User: Here are a nanobody and its target, archaeal 30S ribosomal protein S9.

Target: MKIIQTSGKRKRAIARATVKPGTGVIRINGVPVPKLTPQLAKMKIEELLIIVHDEKLKTVNIDVKVSGGGSLGQIDAARIALSRAITQFLKKKTVVKNIKAYDRSMLSGDSRQVERKKWGGRKARARFQKSYR

Starting nanobody: QVQLQESGGGLVQPGGSLRLSCAASGDTFRIRLYGWYRQSPGKQRELVATILRNGGAFHVYSVKGRFTISRENAKNAWYLQMNSLKPEDTGVYYCHAKDKDGNLSWGQGTQVTVSS

A model of the two together, with the target as the first chain:
Amino acid sequence: MKIIQTSGKRKRAIARATVKPGTGVIRINGVPVPKLTPQLAKMKIEELLIIVHDEKLKTVNIDVKVSGGGSLGQIDAARIALSRAITQFLKKKTVVKNIKAYDRSMLSGDSRQVERKKWGGRKARARFQKSYR
Amino acid sequence: QVQLQESGGGLVQPGGSLRLSCAASGDTFRIRLYGWYRQSPGKQRELVATILRNGGAFHVYSVKGRFTISRENAKNAWYLQMNSLKPEDTGVYYCHAKDKDGNLSWGQGTQVTVSS
Repeated sequence: MKIIQTSGKRKRAIARATVKPGTGVIRINGVPVPKLTPQLAKMKIEELLIIVHDEKLKTVNIDVKVSGGGSLGQIDAARIALSRAITQFLKKKTVVKNIKAYDRSMLSGDSRQVERKKWGGRKARARFQKSYR
Repeated sequence: QVQLQESGGGLVQPGGSLRLSCAASGDTFRIRLYGWYRQSPGKQRELVATILRNGGAFHVYSVKGRFTISRENAKNAWYLQMNSLKPEDTGVYYCHAKDKDGNLSWGQGTQVTVSS
């Protein structure tokens, strides 16, 4: 299975999410989501997970490592990394739509490809020229 | 900045139904997520259901098929229809809202008791 890795950043906090084959367990710095403290942190993560839930998520584990910043920044960074990892794993337009309706900033870390790099960015421009033949 | 008020709780027998209501006031146009949590005696508050501004509705597995969250935009209100109630559904139910900046609002709670 291909390993998916994503990152999230909020203020000074940086999170990295890794998707691996598993049984549906999601951990933040080794702590399973049902065991997270404080309750506010648990609630913020659970809100995201219910919105993105899909049966395919039962086939993977997601491990998030977060460091830096304050506790609220760390949770938000983790949410961003999770949103991007789950979106890449599921590849469903409805998941993306629901995350944006929930909180647009959850996917903002990948938005640079939209307007600036015009369908073809630097690396894609090289390939575009080749395929343009 | 958003104030929430629950209603509709009560005592019912197993298999019964209740409809919870949440009315919101204040800066309600900033709300992006509407939800219900519950807290059973001796346990932590847990998510039950949530609905997004775009109409997407989501329920935890333990209530799926029995509970339905819905939203009435014109009244700044959302609801939890609870059917086929079980004793394990007993607890204080809180309505919950989250605005676009991540600020949370909570109601004061309404008691639901399912008892034979």

How does it sit?

Expert: Every structure and outcome here is a model's prediction, not an experimental finding. Numbering is sequential along each chain rather than antibody-style.

The nanobody covers a mostly helical surface. Its framework residues Tyr37 and Trp106 rest against target Met43, while its Leu47, Leu52 and Phe58 cover the patch around target Ile50 and Ile51. Target Glu47 hydrogen-bonds with binder Tyr37 and His96 and forms a salt bridge with binder Lys98.

User: The first trial is Leu33→Val in CDR1, where leucine touches target Glu47 and Tyr102. Is it worth keeping?

Expert: Yes, predicted binding improves, making this the parent sequence. Val33 keeps only the contact with target Tyr102. A shorter side chain may ease crowding beside the charged Glu47.

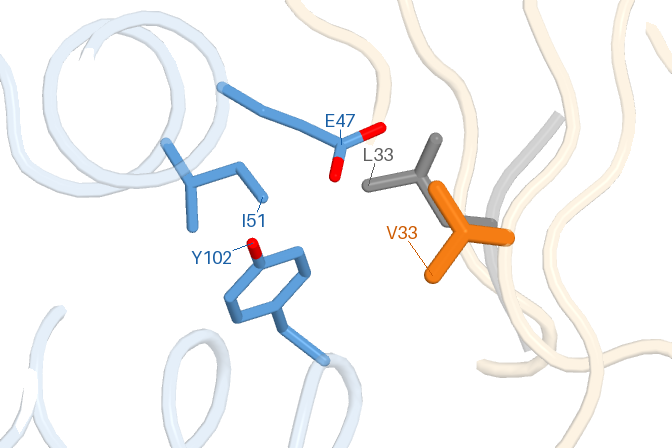
Leu33→Val, with the old side chain gray, the new one orange, and target Glu47, Ile51 and Tyr102 blue. In every panel, a dashed line is a polar contact in that particular model; a bond that most other predictions lack is treated as absent in the text.

User: Should I prioritize Thr50→Leu + Asn54→Val + Lys98→Ser? Thr50 grazes target Glu47 and Ile51, Asn54 hydrogen-bonds to target Asn98, and Lys98 engages target Glu47 and Tyr102 near Arg79.

Expert: Yes, predicted binding rises, and all three carry forward. Leu50 nestles against target Glu47, Ile50 and Ile51, Val54 skims target Ala101, and Ser98 has no stable partner. Fuller hydrophobic packing and less repulsion from target Arg79 may outweigh the lost polar bonds, though the contributions cannot be separated.

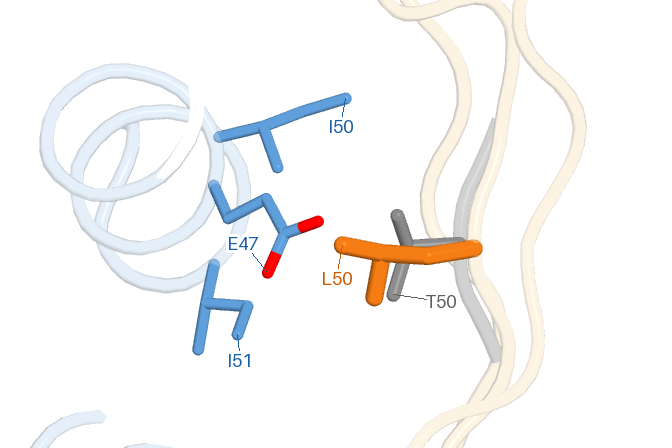
Thr50→Leu beside target Glu47, Ile50 and Ile51.

User: What does Leu52→Lys + Phe58→Pro do to the complex? In CDR2, Leu52 meets target Ala101 and Tyr102, and Phe58 covers target Ile50, Ile51 and Asn98.

Expert: It is predicted to weaken it greatly. No reliable pose emerges, but adding charge and removing an aromatic ring plausibly spoils a largely nonpolar interface.

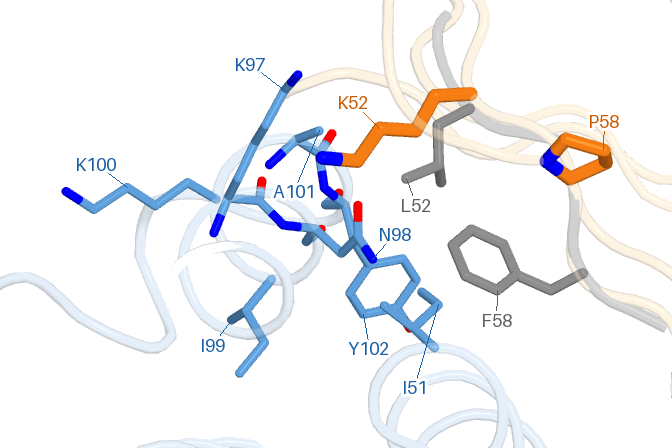
Leu52→Lys + Phe58→Pro laid onto the parent's pose, near target Ile51, Asn98, Ala101 and Tyr102.

User: Does binding survive Leu52→Trp + Phe58→Val + His59→Met intact? This changes the same pair, plus a histidine that brushes target Ile50.

Expert: No, predicted binding weakens sharply, and the placement is uncertain. Tryptophan may be too bulky and valine too small for their sites.

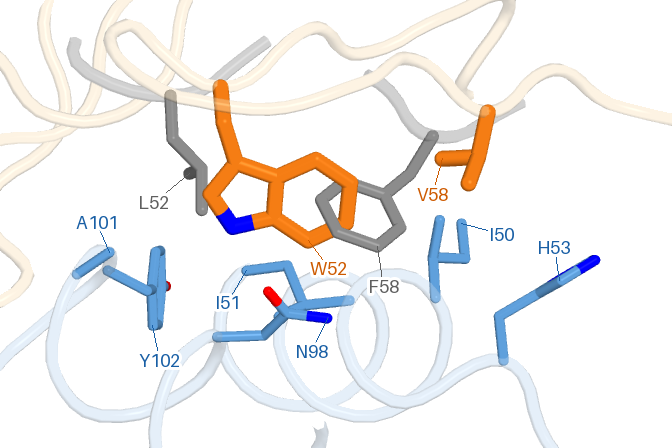
Leu52→Trp + Phe58→Val near target Ile50, Ile51, Asn98 and Tyr102.

User: Does Phe58→Leu + His96→Thr sacrifice strength? It replaces the ring on the target's isoleucines and a CDR3 hydrogen-bond partner of target Glu47.

Expert: Yes, a great deal of predicted strength is lost. Without a dependable pose, either reduced packing or a missing hydrogen bond could be responsible.

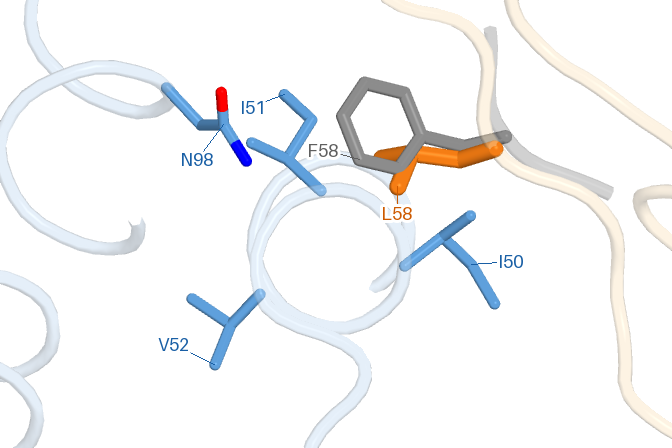
Phe58→Leu beside target Ile50, Ile51 and Asn98.

User: Is Phe58→Glu + His59→Leu + His96→Leu worth adopting? The first two positions border target Ile50, and His96 bonds to target Glu47.

Expert: No, computed binding declines steeply, with no trustworthy pose. The mutations may mismatch both surfaces, offering charge to a greasy patch and hydrocarbon to a carboxylate.

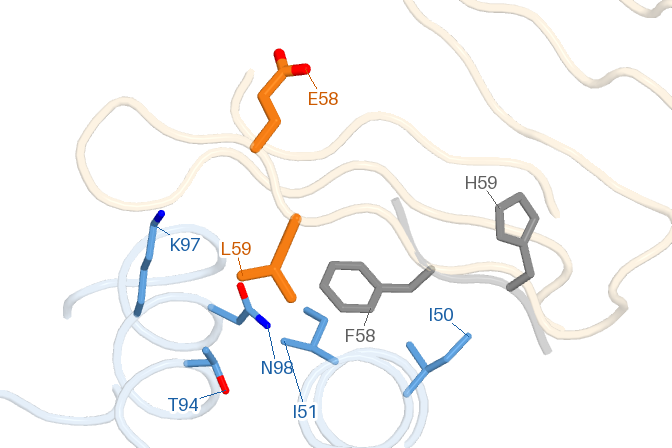
Phe58→Glu + His59→Leu laid onto the parent's pose, near target Ile50, Ile51 and Asn98.

User: Should Phe58→Leu + Gly102→Glu + Leu104→Ile be a priority? Besides the ring on the target's isoleucines, it changes CDR3 residues lightly touching target Lys44 and Leu40, respectively.

Expert: No, expected binding falls heavily, and the pose is unresolved. Phe58→Leu is again a suspect, but the CDR3 mutations could also contribute.

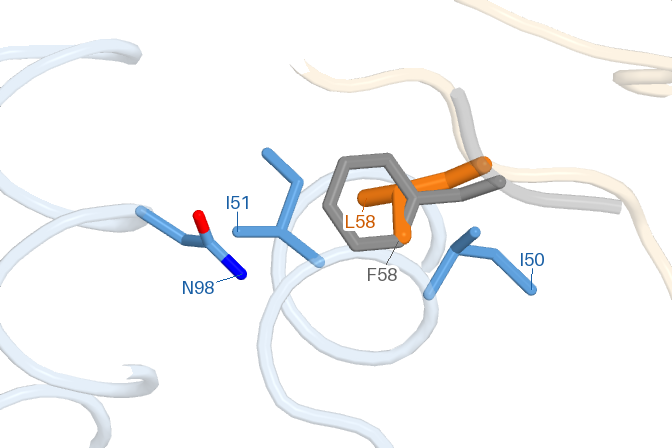
Phe58→Leu with target Ile50, Ile51 and Asn98.

User: How does Leu52→Ile + Val54→Leu + Leu104→Ile affect the complex? Leu52 lies against target Ala101 and Tyr102, while the others just reach target Ala101 and Leu40, respectively.

Expert: It weakens the modelled complex. Ile52 adds target Ile51 and Ile104 meets target Met43, while binder Val60 leaves target Ile50. These contacts do not clearly explain the decline.

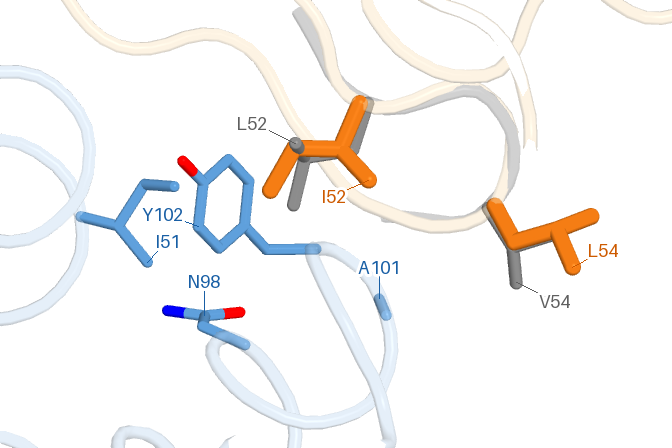
Leu52→Ile + Val54→Leu near target Ile51, Asn98, Ala101 and Tyr102.

User: Does binding withstand Arg30→Lys + Leu50→Thr + Phe58→Leu? Arg30 has no lasting target contact, whereas Leu50 and Phe58 share target Ile50 and Ile51.

Expert: No, it is predicted to be much weaker, with no settled pose. Shrinking two side chains over the same patch probably leaves it poorly covered.

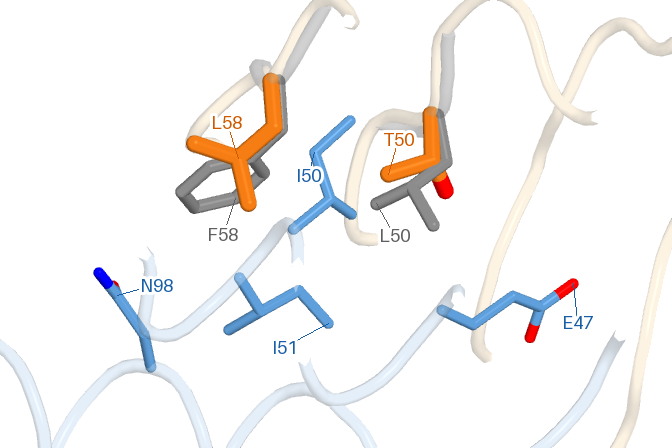
Phe58→Leu + Leu50→Thr laid onto the parent's pose, near target Glu47, Ile50 and Ile51.

User: Does Leu50→Ile + Leu52→Trp + Phe58→Glu cost strength? Together, the old residues span target Glu47, Ile50, Ile51, Asn98, Ala101 and Tyr102.

Expert: Yes, the computed cost is large. The nanobody cannot be placed confidently, so disrupted shape and buried charge are only possible explanations.

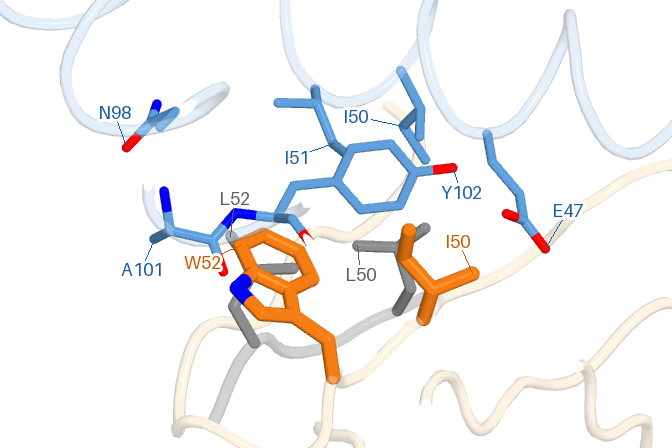
Leu52→Trp + Leu50→Ile near target Glu47, Ile50, Ile51 and Tyr102.

User: Would the reversion Val33→Leu be worth keeping? Valine currently touches target Tyr102.

Expert: No, predicted binding declines sharply. Leu33 regains target Glu47, but binder Leu47, Leu50 and Val60 lose contact with target Glu47, Ile51 and Ile50, respectively. In this background, the longer side chain may disturb neighbouring packing.

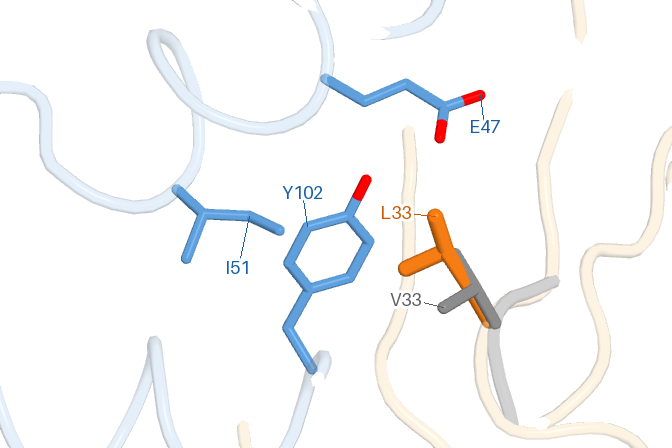
Val33→Leu beside target Glu47, Ile51 and Tyr102.

User: Should I prioritize Val33→Leu + Ser98→Tyr? Val33 leans on target Tyr102, and Ser98 has no consistent target partner.

Expert: Yes, predicted binding rises, and this becomes the parent sequence. Leu33 again touches target Glu47 and Tyr102. Tyr98 hydrogen-bonds to target Arg79 and Asp103 and lies against Tyr102 and Asp103. Since Val33→Leu alone hurts, Tyr98 accounts for the recovery, probably by combining ring packing with a hydroxyl that reaches farther than serine's.

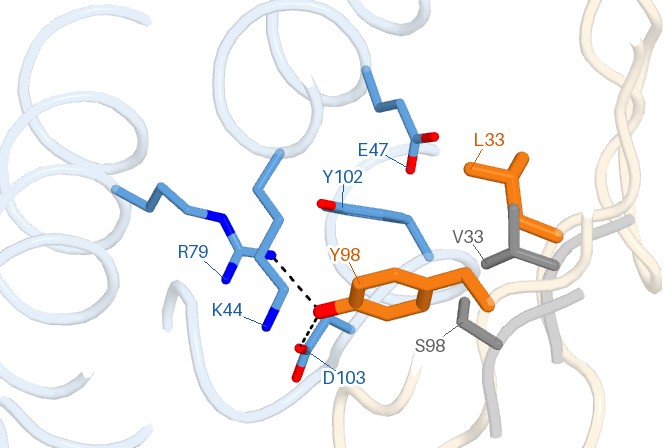
Ser98→Tyr + Val33→Leu near target Glu47, Arg79, Tyr102 and Asp103.

User: What does Leu52→Arg do to the complex's strength? Leucine now contacts target Asn98, Ala101 and Tyr102.

Expert: It greatly weakens the predicted complex. The pose changes, with Arg52 forming a salt bridge to target Glu47. That pairing apparently cannot replace leucine's nonpolar fit.

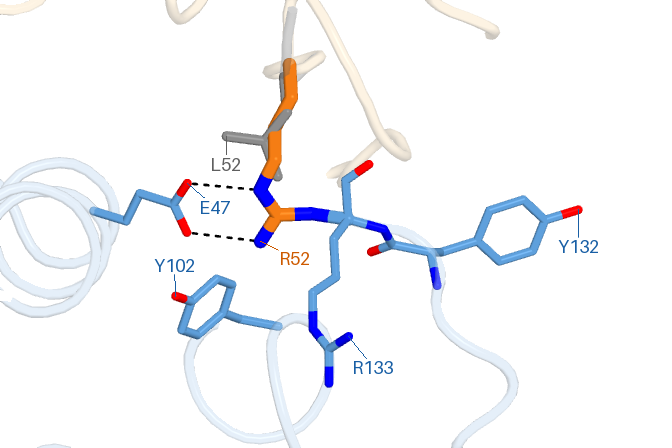
Leu52→Arg with the parent laid onto the new pose, near target Glu47, Tyr102, Tyr132 and Arg133.

User: Does binding survive Arg32→Tyr + Tyr98→Trp + Leu104→Met? Arg32 grazes target Ala101 and Tyr102, Tyr98 bridges target Arg79 and Asp103, and Leu104 now contacts target Leu40 and Lys44.

Expert: No, modelled binding weakens severely. Tyr32 finds no steady partner, Met104 touches target Leu40 and Met43, and Trp98 moves to target Leu40, Lys44 and Glu47. Binder Arg45 also loses target Gln39 and Met43. Losing the tyrosine bridge is a plausible cause, though not isolated here.

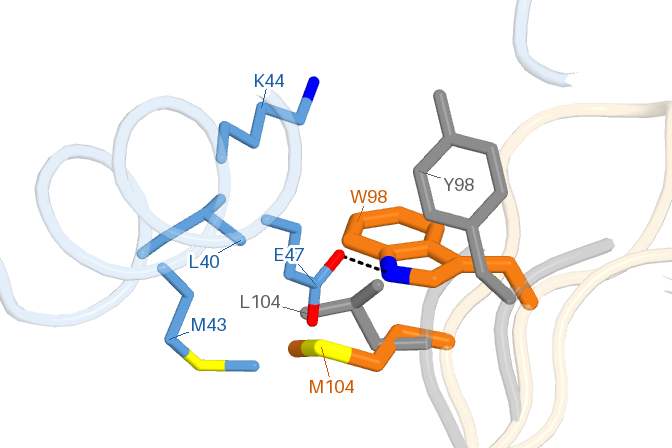
Tyr98→Trp + Leu104→Met with the parent laid onto the new pose, near target Leu40, Met43, Lys44 and Glu47.

User: Does Tyr98→Ile + Gly102→Arg sacrifice strength? It replaces that bridging tyrosine and a glycine whose backbone hydrogen-bonds to target Lys44.

Expert: Yes, predicted strength drops greatly. Ile98 scarcely reaches target Glu47. Arg102 bonds with target Asp103 and Ser105 but approaches target Arg10 and Arg79, so repulsion may compound the loss of tyrosine.

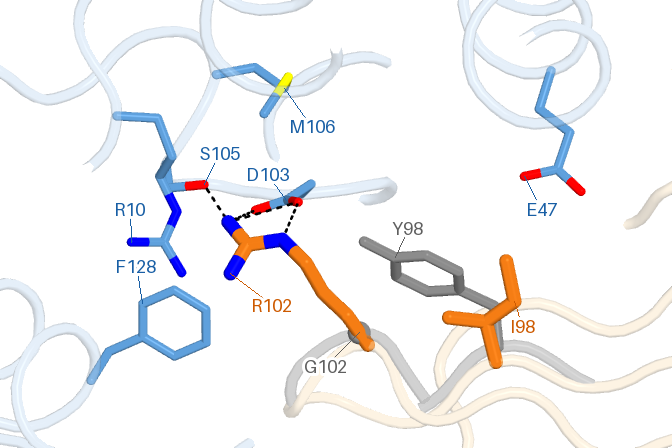
Gly102→Arg + Tyr98→Ile with the parent laid onto the new pose, near target Arg10, Glu47, Asp103 and Ser105.

User: Is Arg32→Ile + Phe58→Tyr worth adopting? Arg32 skims target Ala101 and Tyr102, and Phe58 covers target Ile50 and Ile51.

Expert: No, expected binding declines steeply. Tyr58 keeps both contacts and Ile32 reaches target Asp103, but binder Tyr98 stops packing against Asp103 and binder Leu52 leaves target Asn98. Ile32 may compete for space, or the added hydroxyl may be costly to bury.

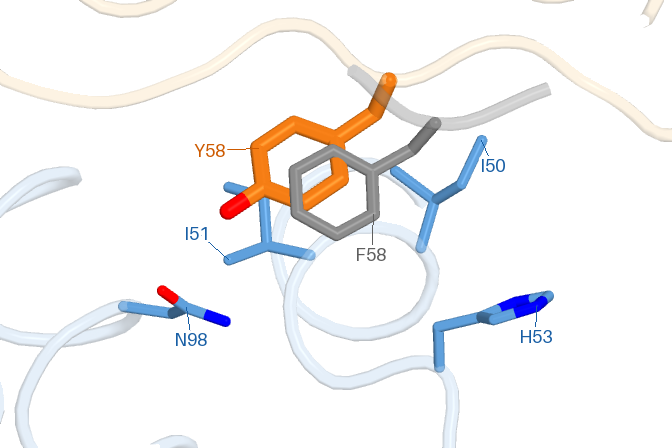
Phe58→Tyr beside target Ile50, Ile51, His53 and Asn98.

User: Which design is best overall, and what does this target want?

Expert: The design from the Val33→Leu + Ser98→Tyr trial is best, with predicted binding far better than at the start. Its net mutations are Thr50→Leu + Asn54→Val + Lys98→Tyr, and its interface is confidently modelled.

Final nanobody: QVQLQESGGGLVQPGGSLRLSCAASGDTFRIRLYGWYRQSPGKQRELVALILRVGGAFHVYSVKGRFTISRENAKNAWYLQMNSLKPEDTGVYYCHAYDKDGNLSWGQGTQVTVSS

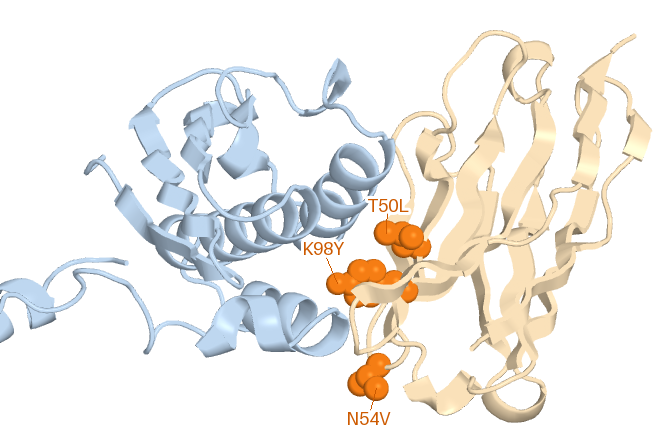
The final complex, with the target pale blue, the binder pale orange and side chains differing from the start as orange spheres.

The predictions favor a hydrophobic CDR2: Leu50 and Phe58 over the target's Ile50 and Ile51 patch, and Leu52 against target Asn98, Ala101 and Tyr102. In CDR3, they favor tyrosine at position 98, bridging target Arg79 and Asp103. Binder Tyr37 and His96 supply hydrogen bonds to target Glu47, while Tyr37 and Trp106 cover target Met43. At binder position 33, valine wins both direct comparisons with leucine, but it remains untested alongside Tyr98.

The predictions disfavor arginine at binder position 52, and combinations that put lysine or tryptophan there or replace His96 or Tyr98. Every variant lacking Phe58 also fares far worse, so keeping that ring is the cautious choice, although it is never mutated alone.